# Mutations in an antibody Fv designed against a Bacteroidales dCTP deaminase

Target, dCTP deaminase from Bacteroidales: MIIVSENLKALAEQKGIAPSTMLDEFSITLSLNKRIFRFDIPEGETITYGTTIPDKYKVVIDIEDDYVLKPGQAILACSEEKVKMPRGYMGFLQTKGSLARLFVSVHCCDGQIEPGFEGRITYEICNMGNMAVKLHPGVPVAQLFIFQVSSKTASYNGKYNNSMIPTISNQNKN

Starting Fv, with heavy (HC) and light (LC) variable domains each numbered sequentially: VH: QVQLVESGGGLVKPGGSLRLSCAASGFPFNEFWMTWIRQAPGQGLEWVSYIKYDGSRKYYADSVKGRFTISRDNAKNSLFLQMNSLRVEDTAVYYCARLTLGAYMNVWGQGTTVTVSS VL: DIQMTQSPSSLSASVGDRVTITCRASQSIGFNLNWYQQKPGKAPKLLIYATDDLQSGVPSRFSGSGSGTDFTLTISSLQPEDFATYYCQQDSYSGALTFGQGTRLEIK

The two are predicted to dock like this:
Amino acid sequence: MIIVSENLKALAEQKGIAPSTMLDEFSITLSLNKRIFRFDIPEGETITYGTTIPDKYKVVIDIEDDYVLKPGQAILACSEEKVKMPRGYMGFLQTKGSLARLFVSVHCCDGQIEPGFEGRITYEICNMGNMAVKLHPGVPVAQLFIFQVSSKTASYNGKYNNSMIPTISNQNKN
Amino acid sequence: QVQLVESGGGLVKPGGSLRLSCAASGFPFNEFWMTWIRQAPGQGLEWVSYIKYDGSRKYYADSVKGRFTISRDNAKNSLFLQMNSLRVEDTAVYYCARLTLGAYMNVWGQGTTVTVSS
Amino acid sequence: DIQMTQSPSSLSASVGDRVTITCRASQSIGFNLNWYQQKPGKAPKLLIYATDDLQSGVPSRFSGSGSGTDFTLTISSLQPEDFATYYCQQDSYSGALTFGQGTRLEIK
Repeated sequence: MIIVSENLKALAEQKGIAPSTMLDEFSITLSLNKRIFRFDIPEGETITYGTTIPDKYKVVIDIEDDYVLKPGQAILACSEEKVKMPRGYMGFLQTKGSLARLFVSVHCCDGQIEPGFEGRITYEICNMGNMAVKLHPGVPVAQLFIFQVSSKTASYNGKYNNSMIPTISNQNKN
Repeated sequence: QVQLVESGGGLVKPGGSLRLSCAASGFPFNEFWMTWIRQAPGQGLEWVSYIKYDGSRKYYADSVKGRFTISRDNAKNSLFLQMNSLRVEDTAVYYCARLTLGAYMNVWGQGTTVTVSS
Repeated sequence: DIQMTQSPSSLSASVGDRVTITCRASQSIGFNLNWYQQKPGKAPKLLIYATDDLQSGVPSRFSGSGSGTDFTLTISSLQPEDFATYYCQQDSYSGALTFGQGTRLEIK
């Protein structure tokens, strides 16, 4: 059962999921964190599924003003916000409609957020269109829909054994 | 450069009215919630009101509810606070601030002073 | 509304000292605790958001910790420019924003 309206507000207050500024009628709104990762792979090189992408191809960018996401480009990013998914509930991430209409997706069909998750939501942002799109840190990019699971003690294993939740340390404590 | 500039403060008698303005620049104003925070002389920070990026939701502190009205004009990158039925305890510096979805203020104006005195 | 209580209300310390300021919420607030610095005659400045995330341009000697009801701001090695008043702040989930009463830090 999807949790919406006053029931979503009550759940968020009771379980500390998200502050009022993130709550909409049907979902929790999430924004873009300034820290992103890009993979700069040499032309002609192949990455085999099941192997690790070498760290030397990973480019870390802290966005100052804007990031221009060109047609065909993809980045790893995360939410600015931390989310706590209570037991008995799970989340499904969707791209915000205004961004999706620019043919940009915030996940590559891996939008499930399991019960008990704590942390930032990982995005796999892909520009599938023919226009370059500017992304400003802190703007709304995604919606998180909350569903009650049929068993409060159920262990949810996502369809993908997801290792793409980056340990993106945006908490730079020296 | 990201900037917020408040104006419209001044001296007013109890029961009077005043309208504060805040001009925003350097960021997509229509994508951010905005807030007013006040600070009475020698006192701490007090939240007054905030407004959703599209203007559809407005929230007020109990101390100002029914007397103050927050509004915005996204075409002009402007935030407003209409203050009616002013009381001596409304005397403060009023700050305009950008409010994130995480409910913290990461950009502040320099403030405008409101003095309510007989 | 959730009440936020800061401790101590004022504090004197020497350059180089480790300084700790605490903030207690009247009920659990998850990660939603932020810290601001305000110097006399100036607007507040965000230091830390979401308990322990350092705002851009804030020196690494500032750190935050805590969870639930008890939160801490730490300055690992106090500098002369750290003389200021510090505020904690959170969203009450009812739509209200709430600040602590402030902690005034003076340099000996």

All structures were modeled, and every effect on binding is a prediction drawn from them rather than a measurement.

## HC P28T/LC S94K

In complex with the target, the HC P28T/LC S94K variant was predicted to bind far more weakly than the starting design. HC P28 in CDR-H1 had packed against target H136, while LC S94 in CDR-L3 had grazed target E13 and S20. The variant could not be placed reliably, so its contacts were unknown. Losing proline's rigidity or accommodating a long lysine could each have been costly. The starting design remained the incumbent, the best so far.

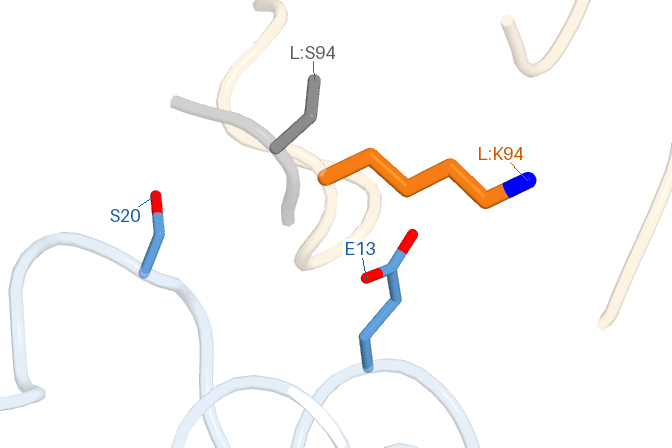
LC S94K near target E13 and S20, with the old side chain gray, the new one orange and target residues blue. Only one of the repeated predictions is pictured each time, with dashes for its possible hydrogen bonds; only those that persist from model to model count as bonds in the text.

## HC G102F/LC Y49H

The computed verdict on HC G102F/LC Y49H was greatly reduced binding. HC G102 in CDR-H3 had lightly touched target P19, T21 and E81, and framework residue LC Y49 had packed against and hydrogen-bonded to target E80. No dependable pose emerged. Phenylalanine may have crowded the space around the glycine, although the shorter histidine could also have contributed. Neither mutation was kept.

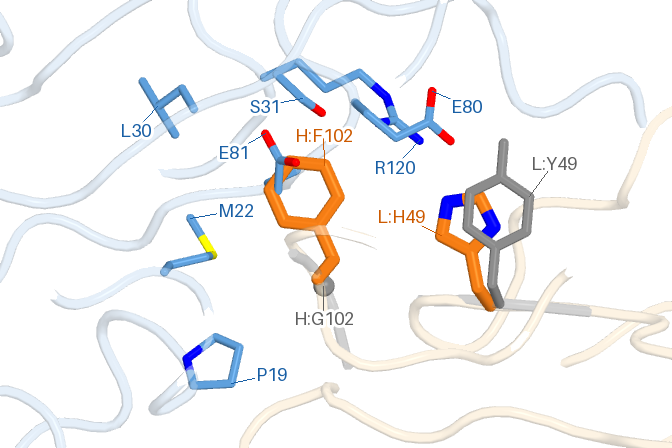
HC G102F/LC Y49H laid onto the earlier pose, with target P19, E80, E81 and nearby residues.

## LC L54M/S56A

The modeled grip of the LC L54M/S56A variant on the target loosened. Within CDR-L2, position 54 made no persistent contact as either residue. LC S56 had hydrogen-bonded to target K34, which alanine, lacking a hydroxyl, only brushed. HC A103 also stopped packing on target P19. The missing hydrogen bond was a plausible but unisolated cause, and the incumbent stood.

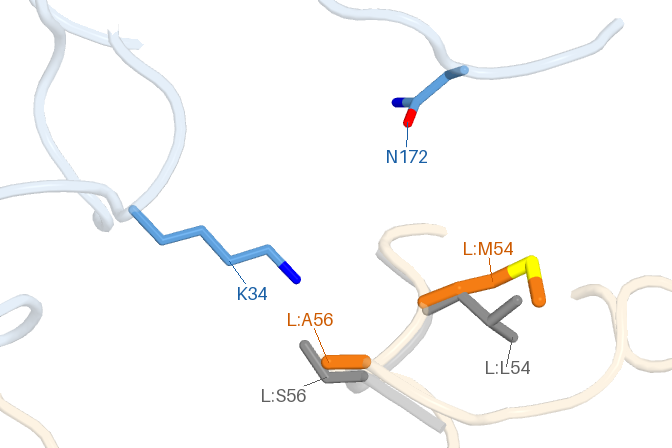
LC L54M/S56A with target K34 and N172.

## HC G102F/LC Y93L

The mutant HC G102F/LC Y93L was classified as strongly affinity-reducing in prediction. LC Y93 in CDR-L3 had packed against target E13, G16, A18 and P19, with a backbone hydrogen bond to target S20. The variant had no credible bound position and was discarded. Leucine might cover that broad patch poorly, but HC G102F had now appeared in two such designs, making bulk there a suspect too.

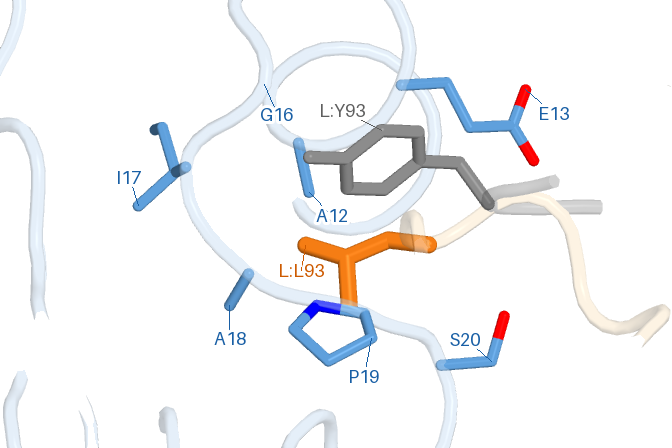
LC Y93L laid onto the earlier pose, with target A12, E13 and G16 through S20.

## HC Y53E/L101M

For the complex, HC Y53E/L101M was predicted to be a strongly affinity-reducing change. HC Y53 in CDR-H2 had rested on target P140. HC L101 in CDR-H3 had packed against target T29, L30, S31 and P140, and made a backbone hydrogen bond to target T21. The variant's placement was uncertain. A carboxylate suits a proline surface poorly, and flexible methionine may not reproduce leucine's branched fit. Both were dropped.

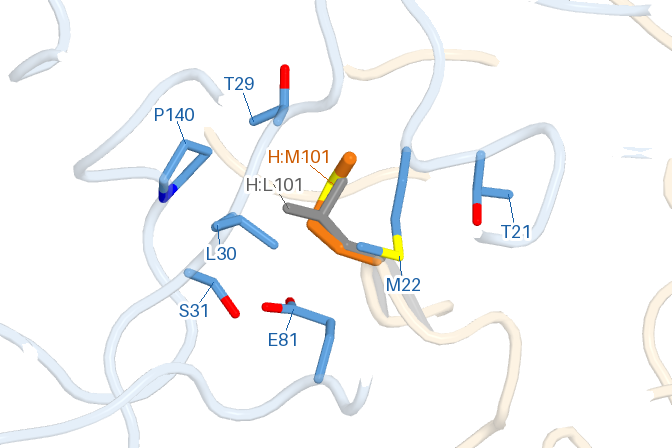
HC L101M with target T21, T29, L30, S31, P140 and neighbors.

## HC F27I/LC G95Q

The modeled verdict on HC F27I/LC G95Q was much weaker binding. HC F27 in CDR-H1 had only skimmed target H136, whereas LC G95 in CDR-L3 had formed a backbone hydrogen bond to target S20. Again no trustworthy pose was found. Glycine permits backbone angles that glutamine disfavors, and phenylalanine may have supported its own loop, so either mutation could have altered loop shape. The incumbent was unchanged.

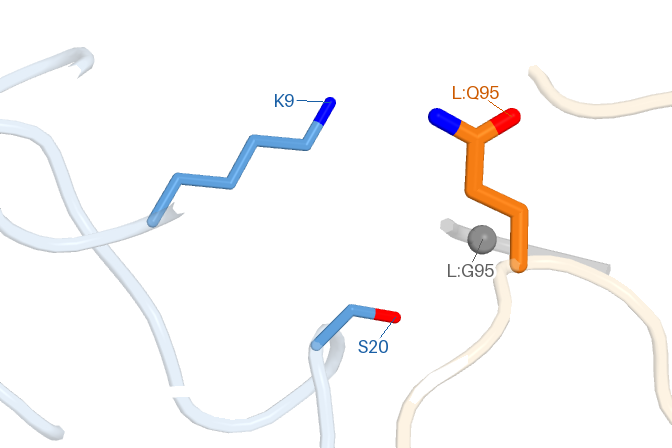
LC G95Q with target K9 and S20.

## HC Y104H/LC Y49N

The predicted grip of the HC Y104H/LC Y49N variant neither tightened nor loosened appreciably. HC Y104 in CDR-H3 and LC Y49 had both hydrogen-bonded to target E80, and neither shorter replacement held a lasting contact. LC Y93 also lost its bond to target S20. The bonds to E80 thus appeared dispensable, perhaps because water competes well for a surface carboxylate. The incumbent was retained.

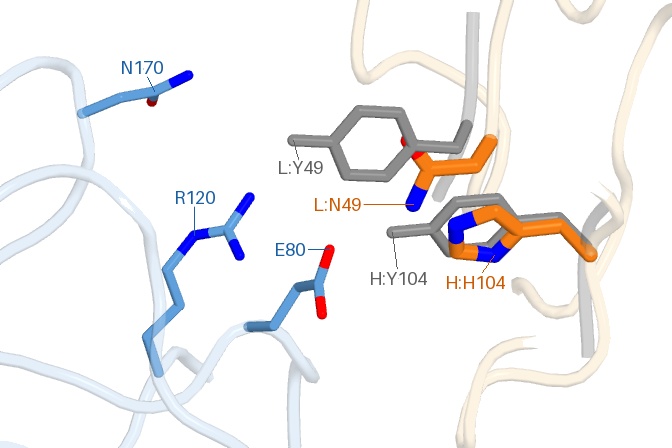
HC Y104H/LC Y49N with target E80, R120 and N170.

## HC G102S/LC F31Y

The mutant HC G102S/LC F31Y was computed to be affinity-enhancing. HC S102 kept glycine's light contacts and added one with target M22. In CDR-L1, LC F31 had packed on target K82, whereas tyrosine just reached target E118. Elsewhere, HC W33 lost its hydrogen bond to the target T21 backbone, and packing by HC A103 on target P19 and LC Y49 on target E80 lapsed. These contacts did not explain the gain, although the new hydroxyls may have suited their polar neighbors. The pair became the incumbent.

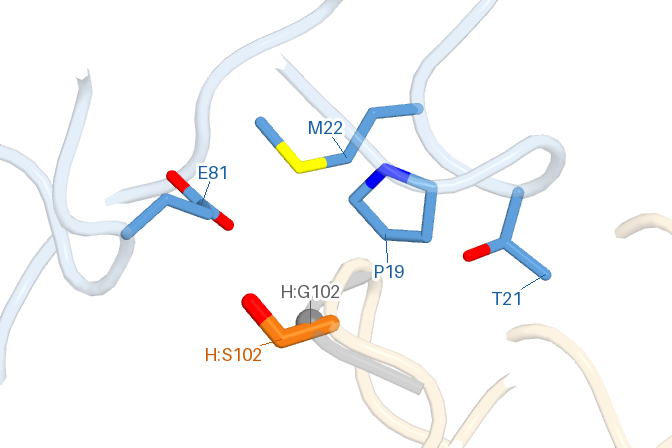
HC G102S with target P19, T21, M22 and E81.

## HC R98E/LC D91F

In the modeled complex, HC R98E/LC D91F was a markedly affinity-reducing change. HC R98 in CDR-H3 had grazed target H136, a contact glutamate did not maintain. In CDR-L3, LC D91 had packed on target P19, and phenylalanine extended this to target S20 and T21. HC Y104 gained packing on target E80, but HC F32, Y50 and Y53 lost theirs on target H136, T21 and P140, respectively. The added bulk or the charge reversal may have shifted the heavy chain. Neither was adopted.

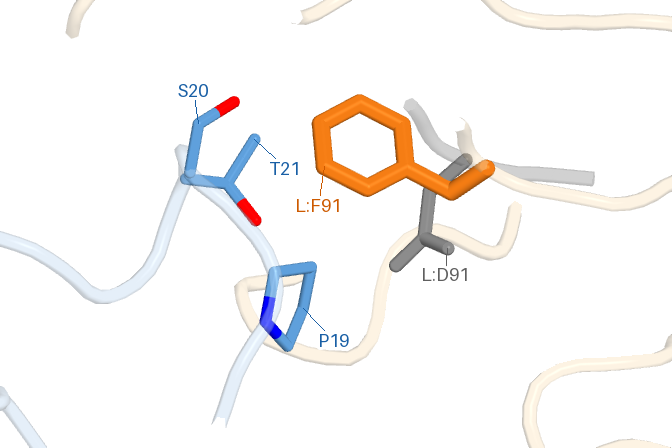
LC D91F with target P19, S20 and T21.

## HC E31M

The predicted verdict on HC E31M was improved binding. In CDR-H1, glutamate had packed on target V139, and methionine covered both V139 and the adjacent P140. Replacing a charge with a flexible, nonpolar side chain probably suited this hydrophobic patch. The gain belonged to this single mutation, which joined the incumbent.

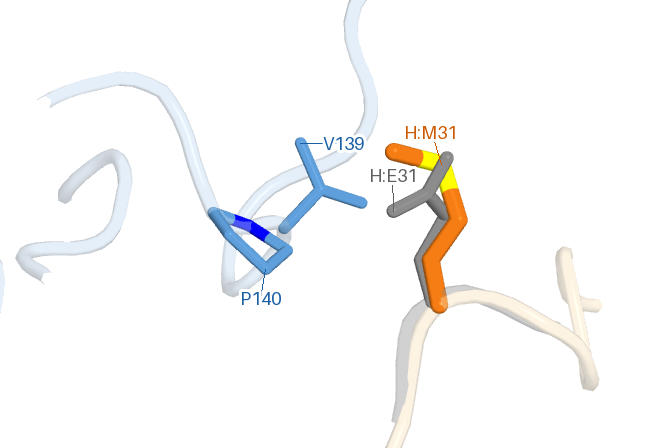
HC E31M with target V139 and P140.

## HC K52N

The grip of the HC K52N variant was predicted to loosen. HC K52 in CDR-H2 had formed a salt bridge with target D24, while the shorter, neutral asparagine made no stable contact. HC L101 also lost its packing on target S31. Reach and positive charge both seemed useful here, and lysine stayed.

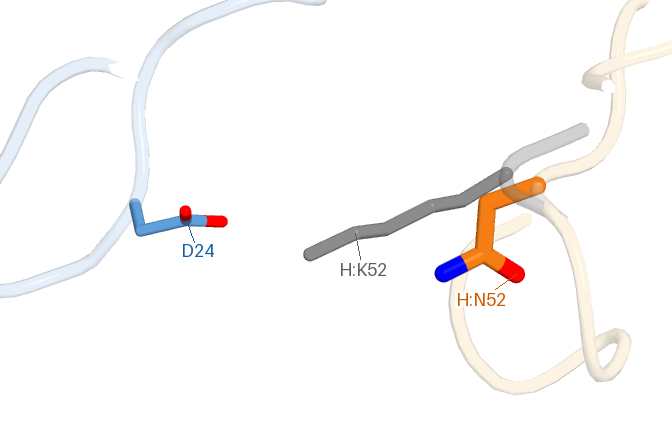
HC K52N with target D24.

## LC I29N/T51I

The mutant LC I29N/T51I was classed as affinity-enhancing in the models. LC I29 in CDR-L1 had made no regular contact, and asparagine only brushed target G16. LC position 51 in CDR-L2 lacked a sustained contact before and after. Elsewhere, HC R57 gained a hydrogen bond to the target S20 backbone, and LC Y93 ceased packing on target G16. Direct contacts offered little explanation, suggesting an indirect adjustment of loops or pose. Both mutations were carried forward.

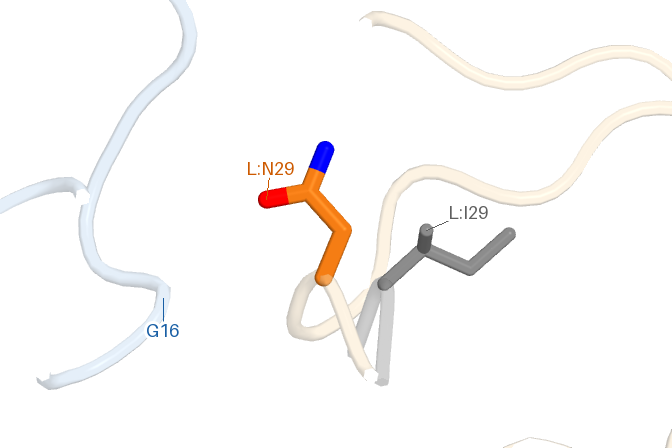
LC I29N with target G16.

## LC N32L

For the bound Fv, LC N32L was predicted to be roughly affinity-neutral. Asparagine in CDR-L1 had lightly touched target P19, and leucine found no lasting partner. LC Y31 lost a hydrogen bond that it made to target E118 in the incumbent, apparently at little net cost. The mutation was not kept.

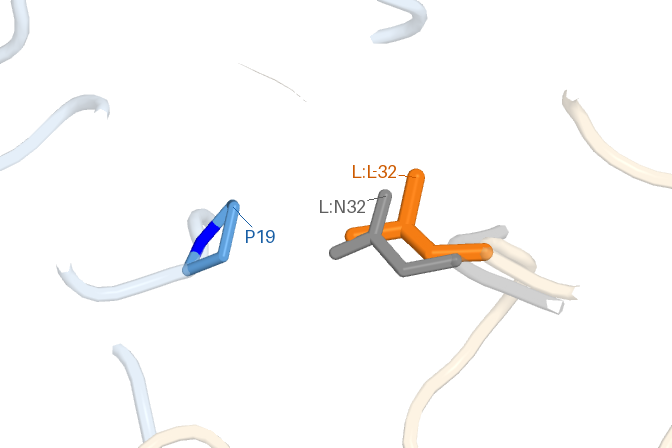
LC N32L with target P19.

## HC Y53T/S102T

The computed verdict on HC Y53T/S102T was reduced binding. Threonine at HC 53 did not preserve tyrosine's packing on target P140. HC T102 packed on target E81 in place of serine's several light contacts, and HC L101 lost contact with target S31. Either the missing ring or the added branch near L101 could have been responsible. The incumbent stood.

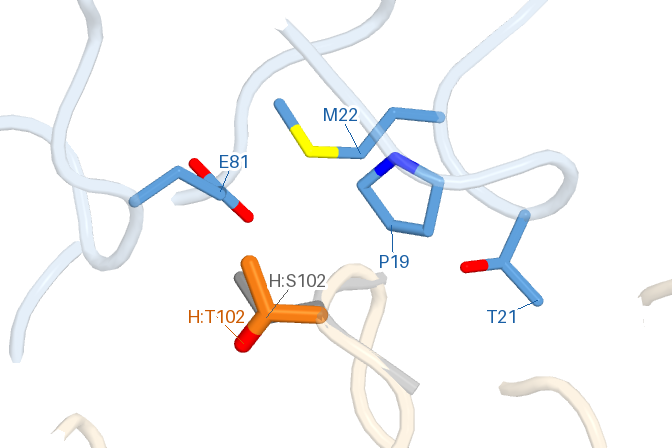
HC S102T with target P19, T21, M22 and E81.

## HC F32T/LC Y49E

The modeled grip of the HC F32T/LC Y49E variant loosened. HC F32 in CDR-H1 had packed against target H136, G138 and V139, none of which threonine held. LC E49 exchanged tyrosine's hydrogen bond to target E80 for a salt bridge with target R120, and HC P28 gained packing on target V139. Since LC Y49 had been replaced in one neutral design, the lost HC ring was the likelier cause, though glutamate near target E80 might also have been unfavorable. Both were discarded.

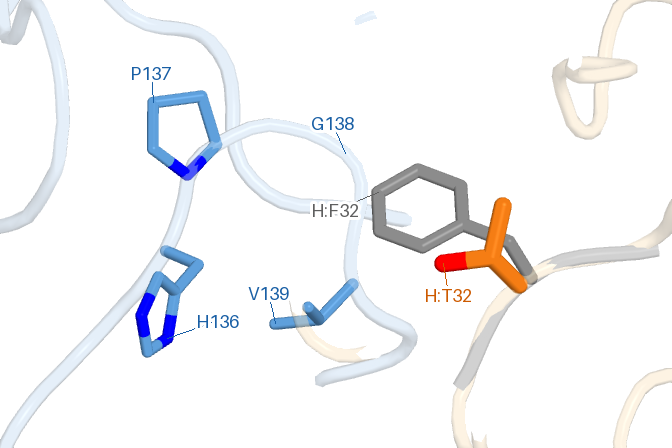
HC F32T with target H136, P137, G138 and V139.

## The overall best design

The best design carried HC E31M/G102S and LC I29N/F31Y/T51I. It was predicted to bind far better than the start, with a confidently modeled interface.

Final sequence: VH: QVQLVESGGGLVKPGGSLRLSCAASGFPFNMFWMTWIRQAPGQGLEWVSYIKYDGSRKYYADSVKGRFTISRDNAKNSLFLQMNSLRVEDTAVYYCARLTLSAYMNVWGQGTTVTVSS VL: DIQMTQSPSSLSASVGDRVTITCRASQSNGYNLNWYQQKPGKAPKLLIYAIDDLQSGVPSRFSGSGSGTDFTLTISSLQPEDFATYYCQQDSYSGALTFGQGTRLEIK

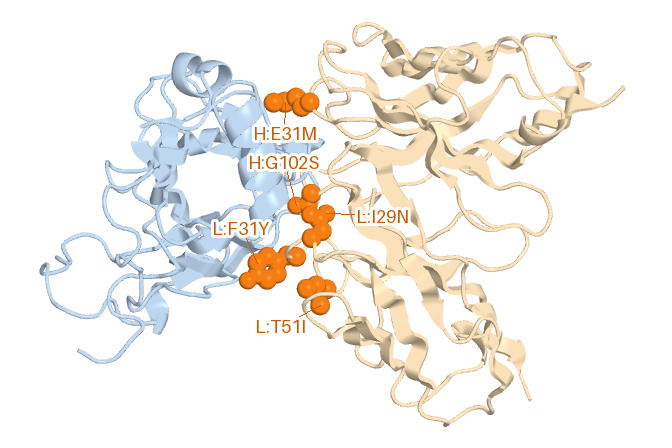
The final complex, with the target pale blue, the binder pale orange and side chains differing from the start as orange spheres.

## What the predictions favored

The models favored nonpolar cover for target H136 through P140, supplied by HC P28, methionine at HC 31 and aromatic rings at HC 32 and 53. Target D24 favored a long cation at HC 52, joined in the final model by HC R57. Single mutations supported only the preferences at HC 31 and 52; the others were inferred from pairs or contacts.

In the final interface, HC L101 lay against target T29 through S31, HC W33 and Y50 against target T21, and LC Y93 against target E13. LC D52 and D53 paired with target K82, D53 also with target R120, and LC S56 offered a hydroxyl to target K34. The hydrogen bonds to target E80 appeared less important.

The predictions favored a small residue, such as serine, at HC 102. They argued against shortening the side chains on the hydrophobic patch or removing the charge facing target D24 and, less certainly, against adding bulk at HC 102 or LC 91, 94 and 95.